The target is a cotton (Gossypium) protein annotated as containing a reverse transcriptase zinc-binding domain, and the sequence here may be just one domain of it.

Target sequence: MLKLKPLVAITSQQFANAKRRDYSFFEYNFSKKVWQSVLRLCSIHRAVGTWRQELAWTILKLKGKSLLVVILKLAWSAYLYVVWRQRNKKYFSASLLTEDTILVQIKEIVRVHLGGSLINRTNPTNASLCTFWGIIG

Starting binder, a 70-residue minibinder: MSKKEKAERLLKEARRKLKKVKAKKNATILEIIDVFMWLMKKFVEQGLLEDEEDYDEYLDMIMKEMKKYF

Backbone model:
């Protein structure tokens, strides 16, 4: 076994199958669960559709300057990056990251980029979003 | 124009927009993300994200550029 890689033989069959389509963005159940959790952190209660449906939805909703729109822009970009990075760097890592771990990473990216921002927290919607996303400011 | 040529032209335009954003004194990550959202929208409009092969080729181009900012 290579010191920087998981044991290939243990996962090589699953890797070959997964490499084709199992780690595509919204079509893989893992990725869909992560994006669903992001939407719930925004108090958006809709079922996650196909990749194209979610892309179209985010394009439609990313208009305006509200805190919700800002969070969605950051979260969508972070989600794509983390899932893409896991897909491309995962020669089946010794550590297959869980949905919760990926969600924590997405939350951290959003929190870091919004930390210290002036946010009107007397607005109850903004206060709830800051609580759910851990935004301190 | 082929799909690849369309994608490369749009990515080149996105790079010009990113240079303009980064030249601003108070550039923010949100302005960078807005360029990438614009680019994804353009890829959809030009039929560059129609199937899984498009994702492997053309979405990958976008993500490789975007990772420079994370």
């Amino acid at each position: 076994m290579l010191k920087l890689k998981p044991l290939v033989a243990i996962t090589s069959q699953q890797f070959a199958n997964a490499k084709r389509r199992d780690y595509s963005f919204f079509e893989y159940n893992f990725s869909k669960k992560v994006w669903q959790s992001v939407l719930r952190l925004c108090s958006i209660h809709r079922a996650v559709g196909t990749w194209r449906q979610e892309l179209a939805w985010t394009i439609l909703k990313l208009k305006g300057k509200s805190l919700l729109v800002v969070i969605l822009k950051l979260a969508w970009s972070a989600y794509l990056y983390v899932v893409w990075r896991q897909r491309n760097k995962k020669y089946f890592s010794a550590s297959l990251l869980t949905e919760d771990t990926i969600l924590v990473q997405i939350k951290e990216i959003v929190r870091v980029h919004l930390g210290g921002s002036l946010i009107n927290r007397t607005n109850p919607t903004n206060a709830s979003l800051c609580t759910f996303w851990g935004i301190i400011g | 124009m082929s799909k690849k040529e369309k994608a490369e032209r749009l990515l080149k335009e996105a790079r010009r927009k990113l240079k303009k954003v980064k030249a601003k004194k108070n550039a923010t990550i949100l302005e960078i993300i807005d360029v990438f959202m614009w680019l994804m929208k353009k890829f959809v409009e030009q039929g560059l994200l129609e199937d899984e092969e498009d994702y492997d080729e053309y979405l990958d181009m976008i993500m490789k550029e975007m990772k420079k900012y994370f």

The site is mostly helical. It combines nonpolar and aromatic target residues, including W51, L55, I59, L74, W76, L80, Y81 and W84, with the basic R52, K73 and R87 and a loop carrying S24 and F25. The binder meets it mainly with its second and third helices and the loop between them. All structures and binding effects here are model predictions, and experiments might show something different. Each mutant is made from the incumbent, the best design so far, and compared with it.

The first mutation is M40→Q, in binder helix 2, where the methionine rests against target L55 and L80. The mutant outperforms the starting design in silico and becomes the incumbent. Q40 keeps the L55 contact, gives up L80 and forms a hydrogen bond to target W76, while binder Y55 loses its hydrogen bond to target W51. Glutamine has roughly the reach of methionine, and its amide tip probably suits a spot that offers a polar partner among nonpolar neighbors.

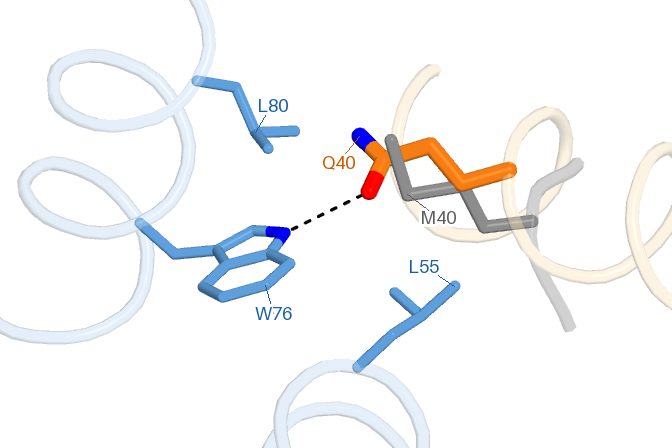
Close-up of M40→Q with target L55, W76 and L80, showing the old side chain in gray, the new one in orange and target residues in blue. Here and below, any dashes link polar atoms that lie close in one sampled model; the description keeps to bonds found in a majority of the models.

K41→I changes the next residue of helix 2, a lysine lying against target I59. This is predicted to destabilize the complex, and K41 stays. The isoleucine still touches target I59, but binder L59 loses contact with target F26. Lysine's long carbon chain may already supply the packing available here, leaving a branched hydrophobe little to add.

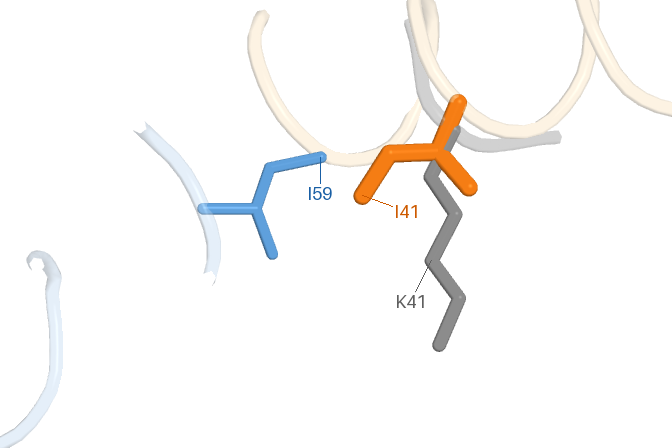
Close-up of K41→I with target I59.

In D34→Y, tyrosine replaces a helix 2 aspartate that forms a salt bridge with target K73. The mutant underperforms by a wide margin in silico and is dropped. Y34 only grazes K73, the binder moves on the target, and binder E52 and D60 lose their packing against target S24 and W84, respectively. A bulky ring seems a poor substitute for a compact polar group that meets the lysine's amine.

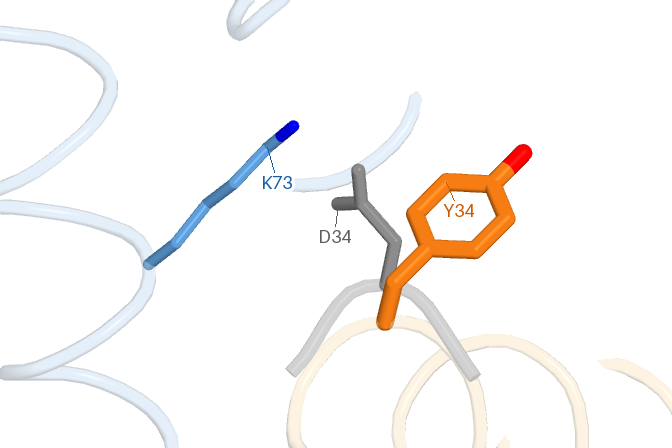
Close-up of D34→Y with target K73.

E50→D shortens a residue in the binder's connecting loop that is salt-bridged to target R52. Predicted stability is about the same, so the incumbent keeps E50. The aspartate makes the same salt bridge, suggesting that the flexible arginine can accommodate either length. Elsewhere, binder M63 picks up target Y81, while binder L59 and D60 no longer rest against target F26 and W84.

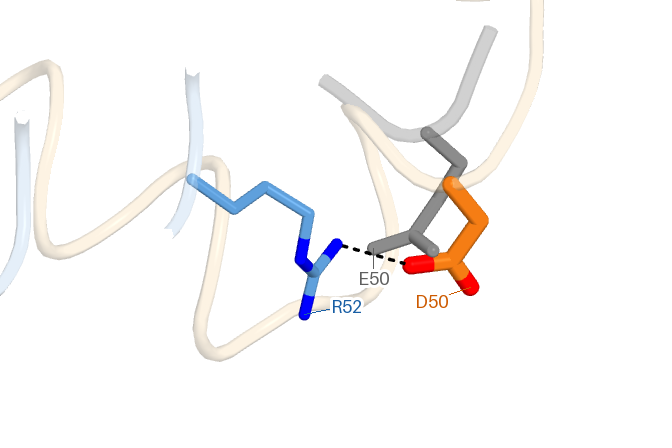
Close-up of E50→D with target R52.

E52→R reverses a charge in binder helix 3, where the glutamate touches target K19 and S24 and forms a salt bridge with target R87. In silico, the mutant underperforms, and it is set aside. The new arginine pairs with target E27 in place of the old contacts, and packing against target F26 and W84 is also lost. Near K19 and R87, a positive side chain is probably less welcome than an acid, even when it finds a partner of its own.

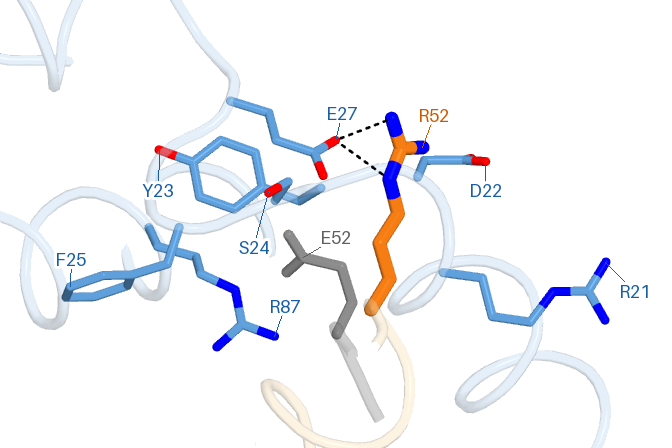
Close-up of E52→R with target R21, D22, Y23, S24, F25, E27 and R87.

Y55→W enlarges an aromatic residue of binder helix 3 that leans on target W51. The mutation is predicted to stabilize the complex and is carried forward alongside Q40. The tryptophan spans target W51, L55 and L80, and the binder settles into a different position. There, binder Q40 gains a hydrogen bond to target T58 and packing against W76, and binder V44 reaches target I59, although the contacts of binder L59 with F26 and of D60 with W84 fall away. The larger ring likely fills this nonpolar patch more completely, and the reseating of helix 2 may contribute too.

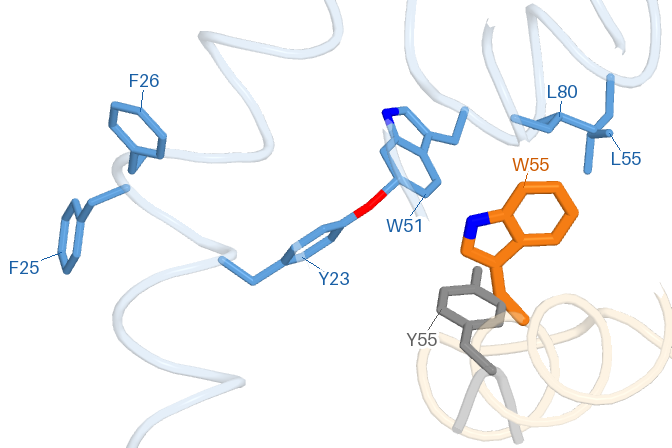
Close-up of Y55→W with target Y23, F25, F26, W51, L55 and L80.

One turn along helix 3, L59→F replaces a binder leucine in contact with target L80. The predicted result is a strong destabilization, so the leucine remains. F59 touches target W84 and R87 as well as L80, but binder Q40 loses its hydrogen bond to target T58. The ring may be too bulky for this space, gaining neighbors at the expense of the fit across the interface.

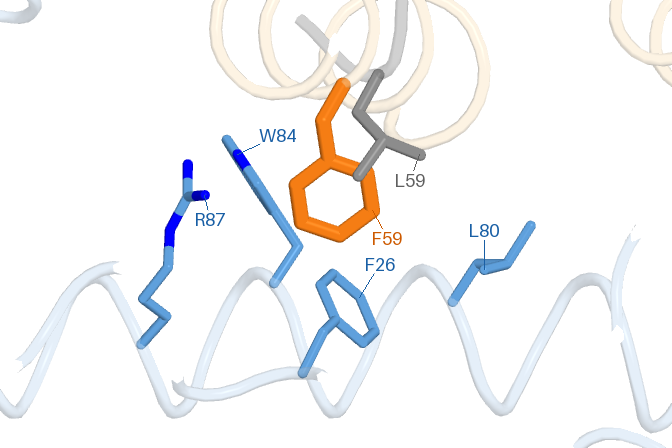
Close-up of L59→F with target F26, L80, W84 and R87.

Q40→W targets the binder glutamine that now lies against target L55 and W76 and hydrogen-bonds to T58 and W76. This mutant underperforms the incumbent in silico and is not kept. W40 contacts target W51, L55 and L80 but makes neither hydrogen bond. Binder W55 loses target L55 and L80, binder V44 loses target I59, and binder K67 gains target W84. The two binder tryptophans appear to compete for the same patch, so the polar contacts are given up for little return.

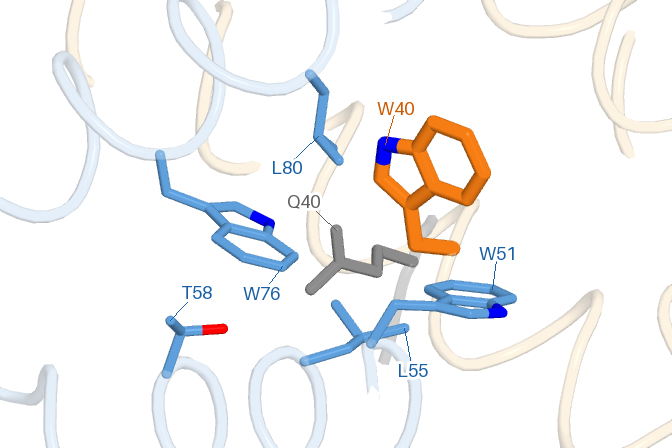
Close-up of Q40→W with target W51, L55, T58, W76 and L80.

D51→T alters a binder loop residue with no consistent contact on the target. The mutant performs about level with the incumbent in silico, and D51 is retained. The threonine only brushes target W51, and binder M37 loses touch with target L62. This position probably sits too far toward the edge for such a swap to matter.

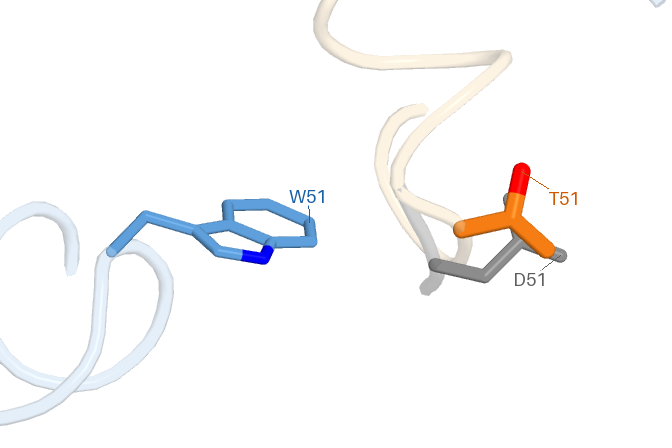
Close-up of D51→T with target W51.

Q40→N takes one methylene out of the binder glutamine that bonds to target T58 and W76 and rests against L55 and W76. It is predicted to destabilize the complex greatly and is discarded. Asparagine retains only the L55 contact. The binder shifts, bringing its M37 against target T58 while its W55 and L59 both come away from target L80. Since the amide group is unchanged, the likely problem is reach: the shorter side chain cannot deliver it to its partners.

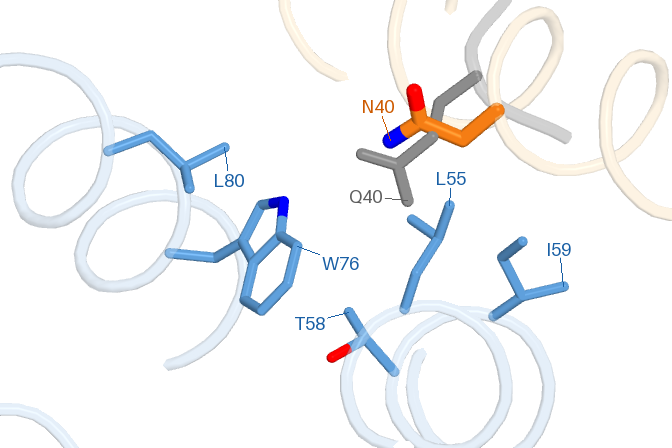
Close-up of Q40→N with target L55, T58, I59, W76 and L80.

D34→M puts a flexible, nonpolar side chain in place of the binder aspartate paired with target K73. The mutant falls far below the incumbent in silico, and D34 stays. Its placement on the target is too uncertain for contacts to be read. Methionine offers the lysine no good polar partner, which may be the cause, though there is no reliable structure to support that.

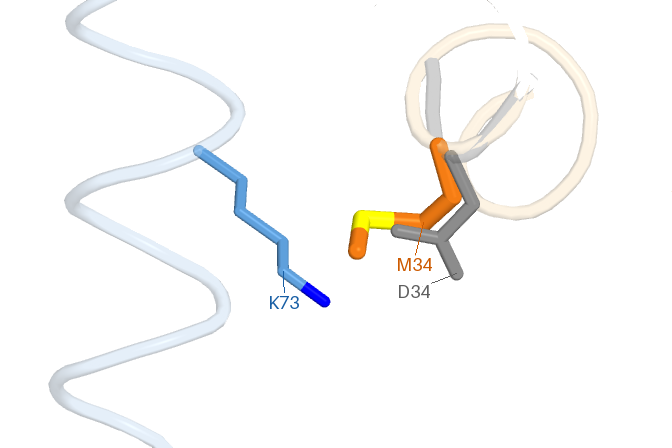
Close-up of D34→M with target K73, the mutant laid onto the earlier design's pose.

M66→R falls near the end of binder helix 3, where the methionine sits against target S77. The mutant outperforms the incumbent in silico and replaces it, adding R66 to Q40 and W55. The arginine keeps the packing and hydrogen-bonds to both the side chain and the backbone of S77. These bonds probably outweigh what is lost: the backbone hydrogen bond between binder L49 and target R52, and the contacts of binder F70 with target S77 and Y81.

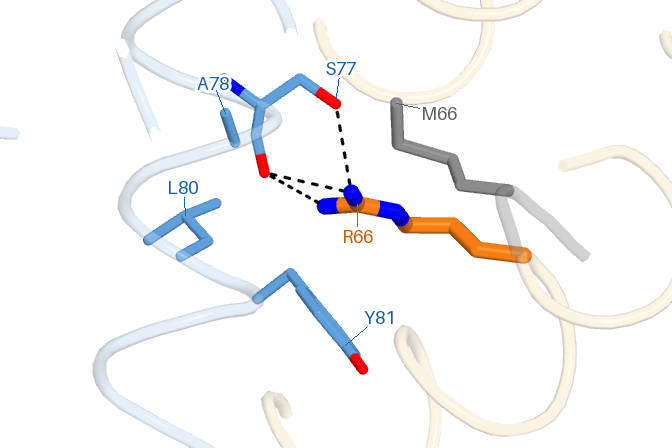
Close-up of M66→R with target S77, A78, L80 and Y81.

D34→N removes the charge from the binder's salt bridge to target K73 while preserving the residue's shape. The complex is predicted to be about as stable as before, and the incumbent stands. N34 forms a hydrogen bond to K73, and binder L30 loses target L74. Taken with the tyrosine and methionine mutants, this suggests that the position needs a short polar group able to engage the lysine, but not necessarily a negative charge.

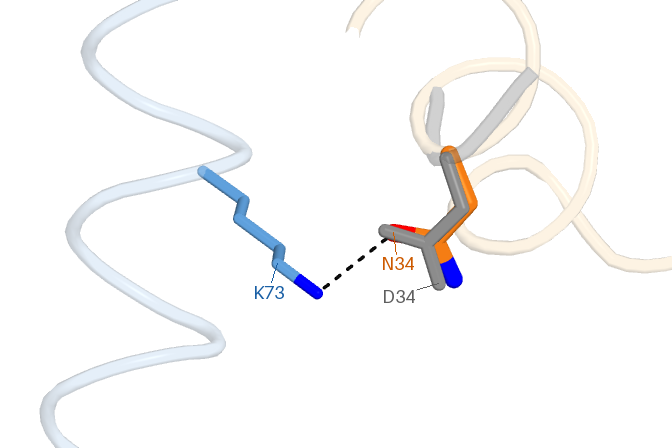
Close-up of D34→N with target K73.

I29→T makes a smaller, more polar residue of the helix 2 isoleucine that touches target H113. In silico there is essentially no change, and I29 is kept. Threonine maintains the H113 contact, though neighboring binder L30 loses target L74. Both side chains branch at the beta carbon, which may be enough for this contact at the end of the interface.

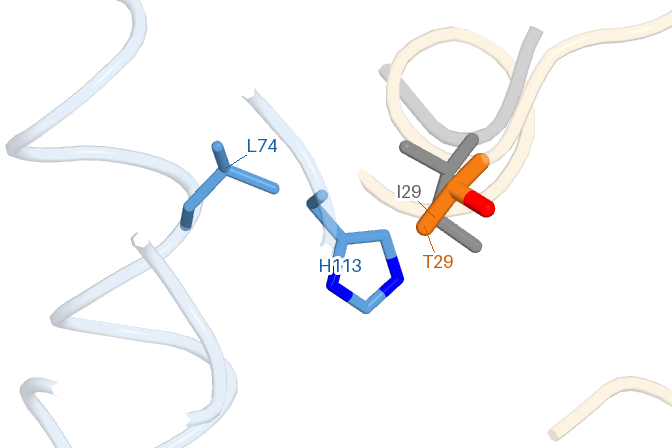
Close-up of I29→T with target L74 and H113.

V44→D introduces an acid into helix 2, where the valine nestles against target L55 and I59. A large destabilization is predicted, and the mutation is rejected. D44 forms a salt bridge with target R52 and still touches target L55, but it loses target I59 and the binder is displaced. Binder Q40 loses its bond to target T58, and binder D60 loses both a hydrogen bond to target W84 and a salt bridge to R87. The new ion pair apparently cannot make up for placing a charge against a nonpolar surface and disturbing these contacts.

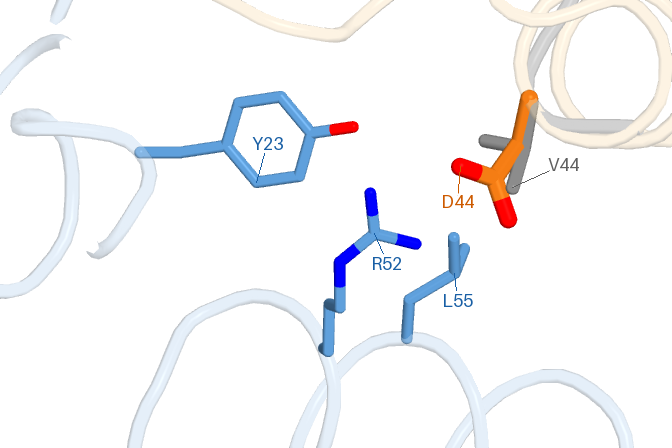
Close-up of V44→D with target Y23, R52 and L55, the old binder laid onto the new pose.

L59→F is now tested in the incumbent carrying R66, where the binder leucine contacts target F25 and L80. The mutant underperforms in silico, so L59 is kept. The phenylalanine touches target W51, L80 and W84, the binder changes position, and binder R66 gains target Y81. However, binder Q40 loses its bond to target T58 and its packing against W76, and binder V44 loses target I59. The T58 bond disappears in both backgrounds, supporting the idea that extra bulk here unseats helix 2.

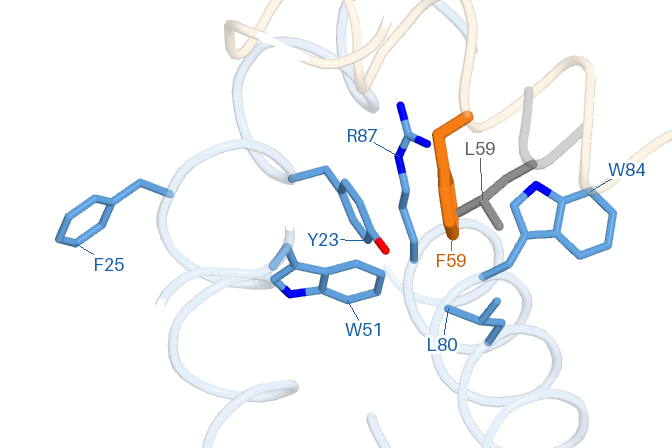
Close-up of L59→F with target Y23, F25, W51, L80, W84 and R87.

The best design overall is M40→Q + Y55→W + M66→R. It outperforms the start by a large margin in silico, and its interface is predicted with confidence.

Final binder: MSKKEKAERLLKEARRKLKKVKAKKNATILEIIDVFMWLQKKFVEQGLLEDEEDWDEYLDMIMKERKKYF

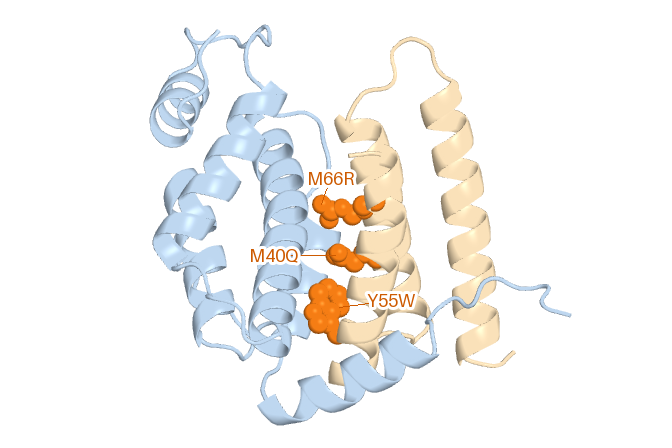
The whole final complex, with the target in pale blue, the binder in pale orange and the side chains that differ from the start as orange spheres.

For this target, the predictions favor a closely fitted nonpolar center supported by polar side chains of the right length. Binder position 55 does better with tryptophan than tyrosine, covering target F25, W51, L55 and L80. Beside it, binder 59 prefers leucine to phenylalanine, and binder 44 prefers valine to aspartate against target L55 and I59. Position 40 favors glutamine, long enough to hydrogen-bond to target T58 and W76, and position 66 favors arginine, which bonds to target S77. Position 34 needs a short polar partner for target K73, either aspartate or asparagine. Binder K41 and E52 fare better than the replacements tried, while positions 29, 50 and 51 tolerate modest swaps. Binder L30, I33, M37, L49, D56, D60 and M63 also contact the target, but their preferences are untested.

The predictions argue against aromatic bulk at binder 40 or 59, a shortened amide at 40, tyrosine or methionine at 34, an acid at 44 and a positive charge at 52. An added contact or salt bridge is not enough in itself, and the favored designs are those that also keep the existing packing and hydrogen bonds largely in place.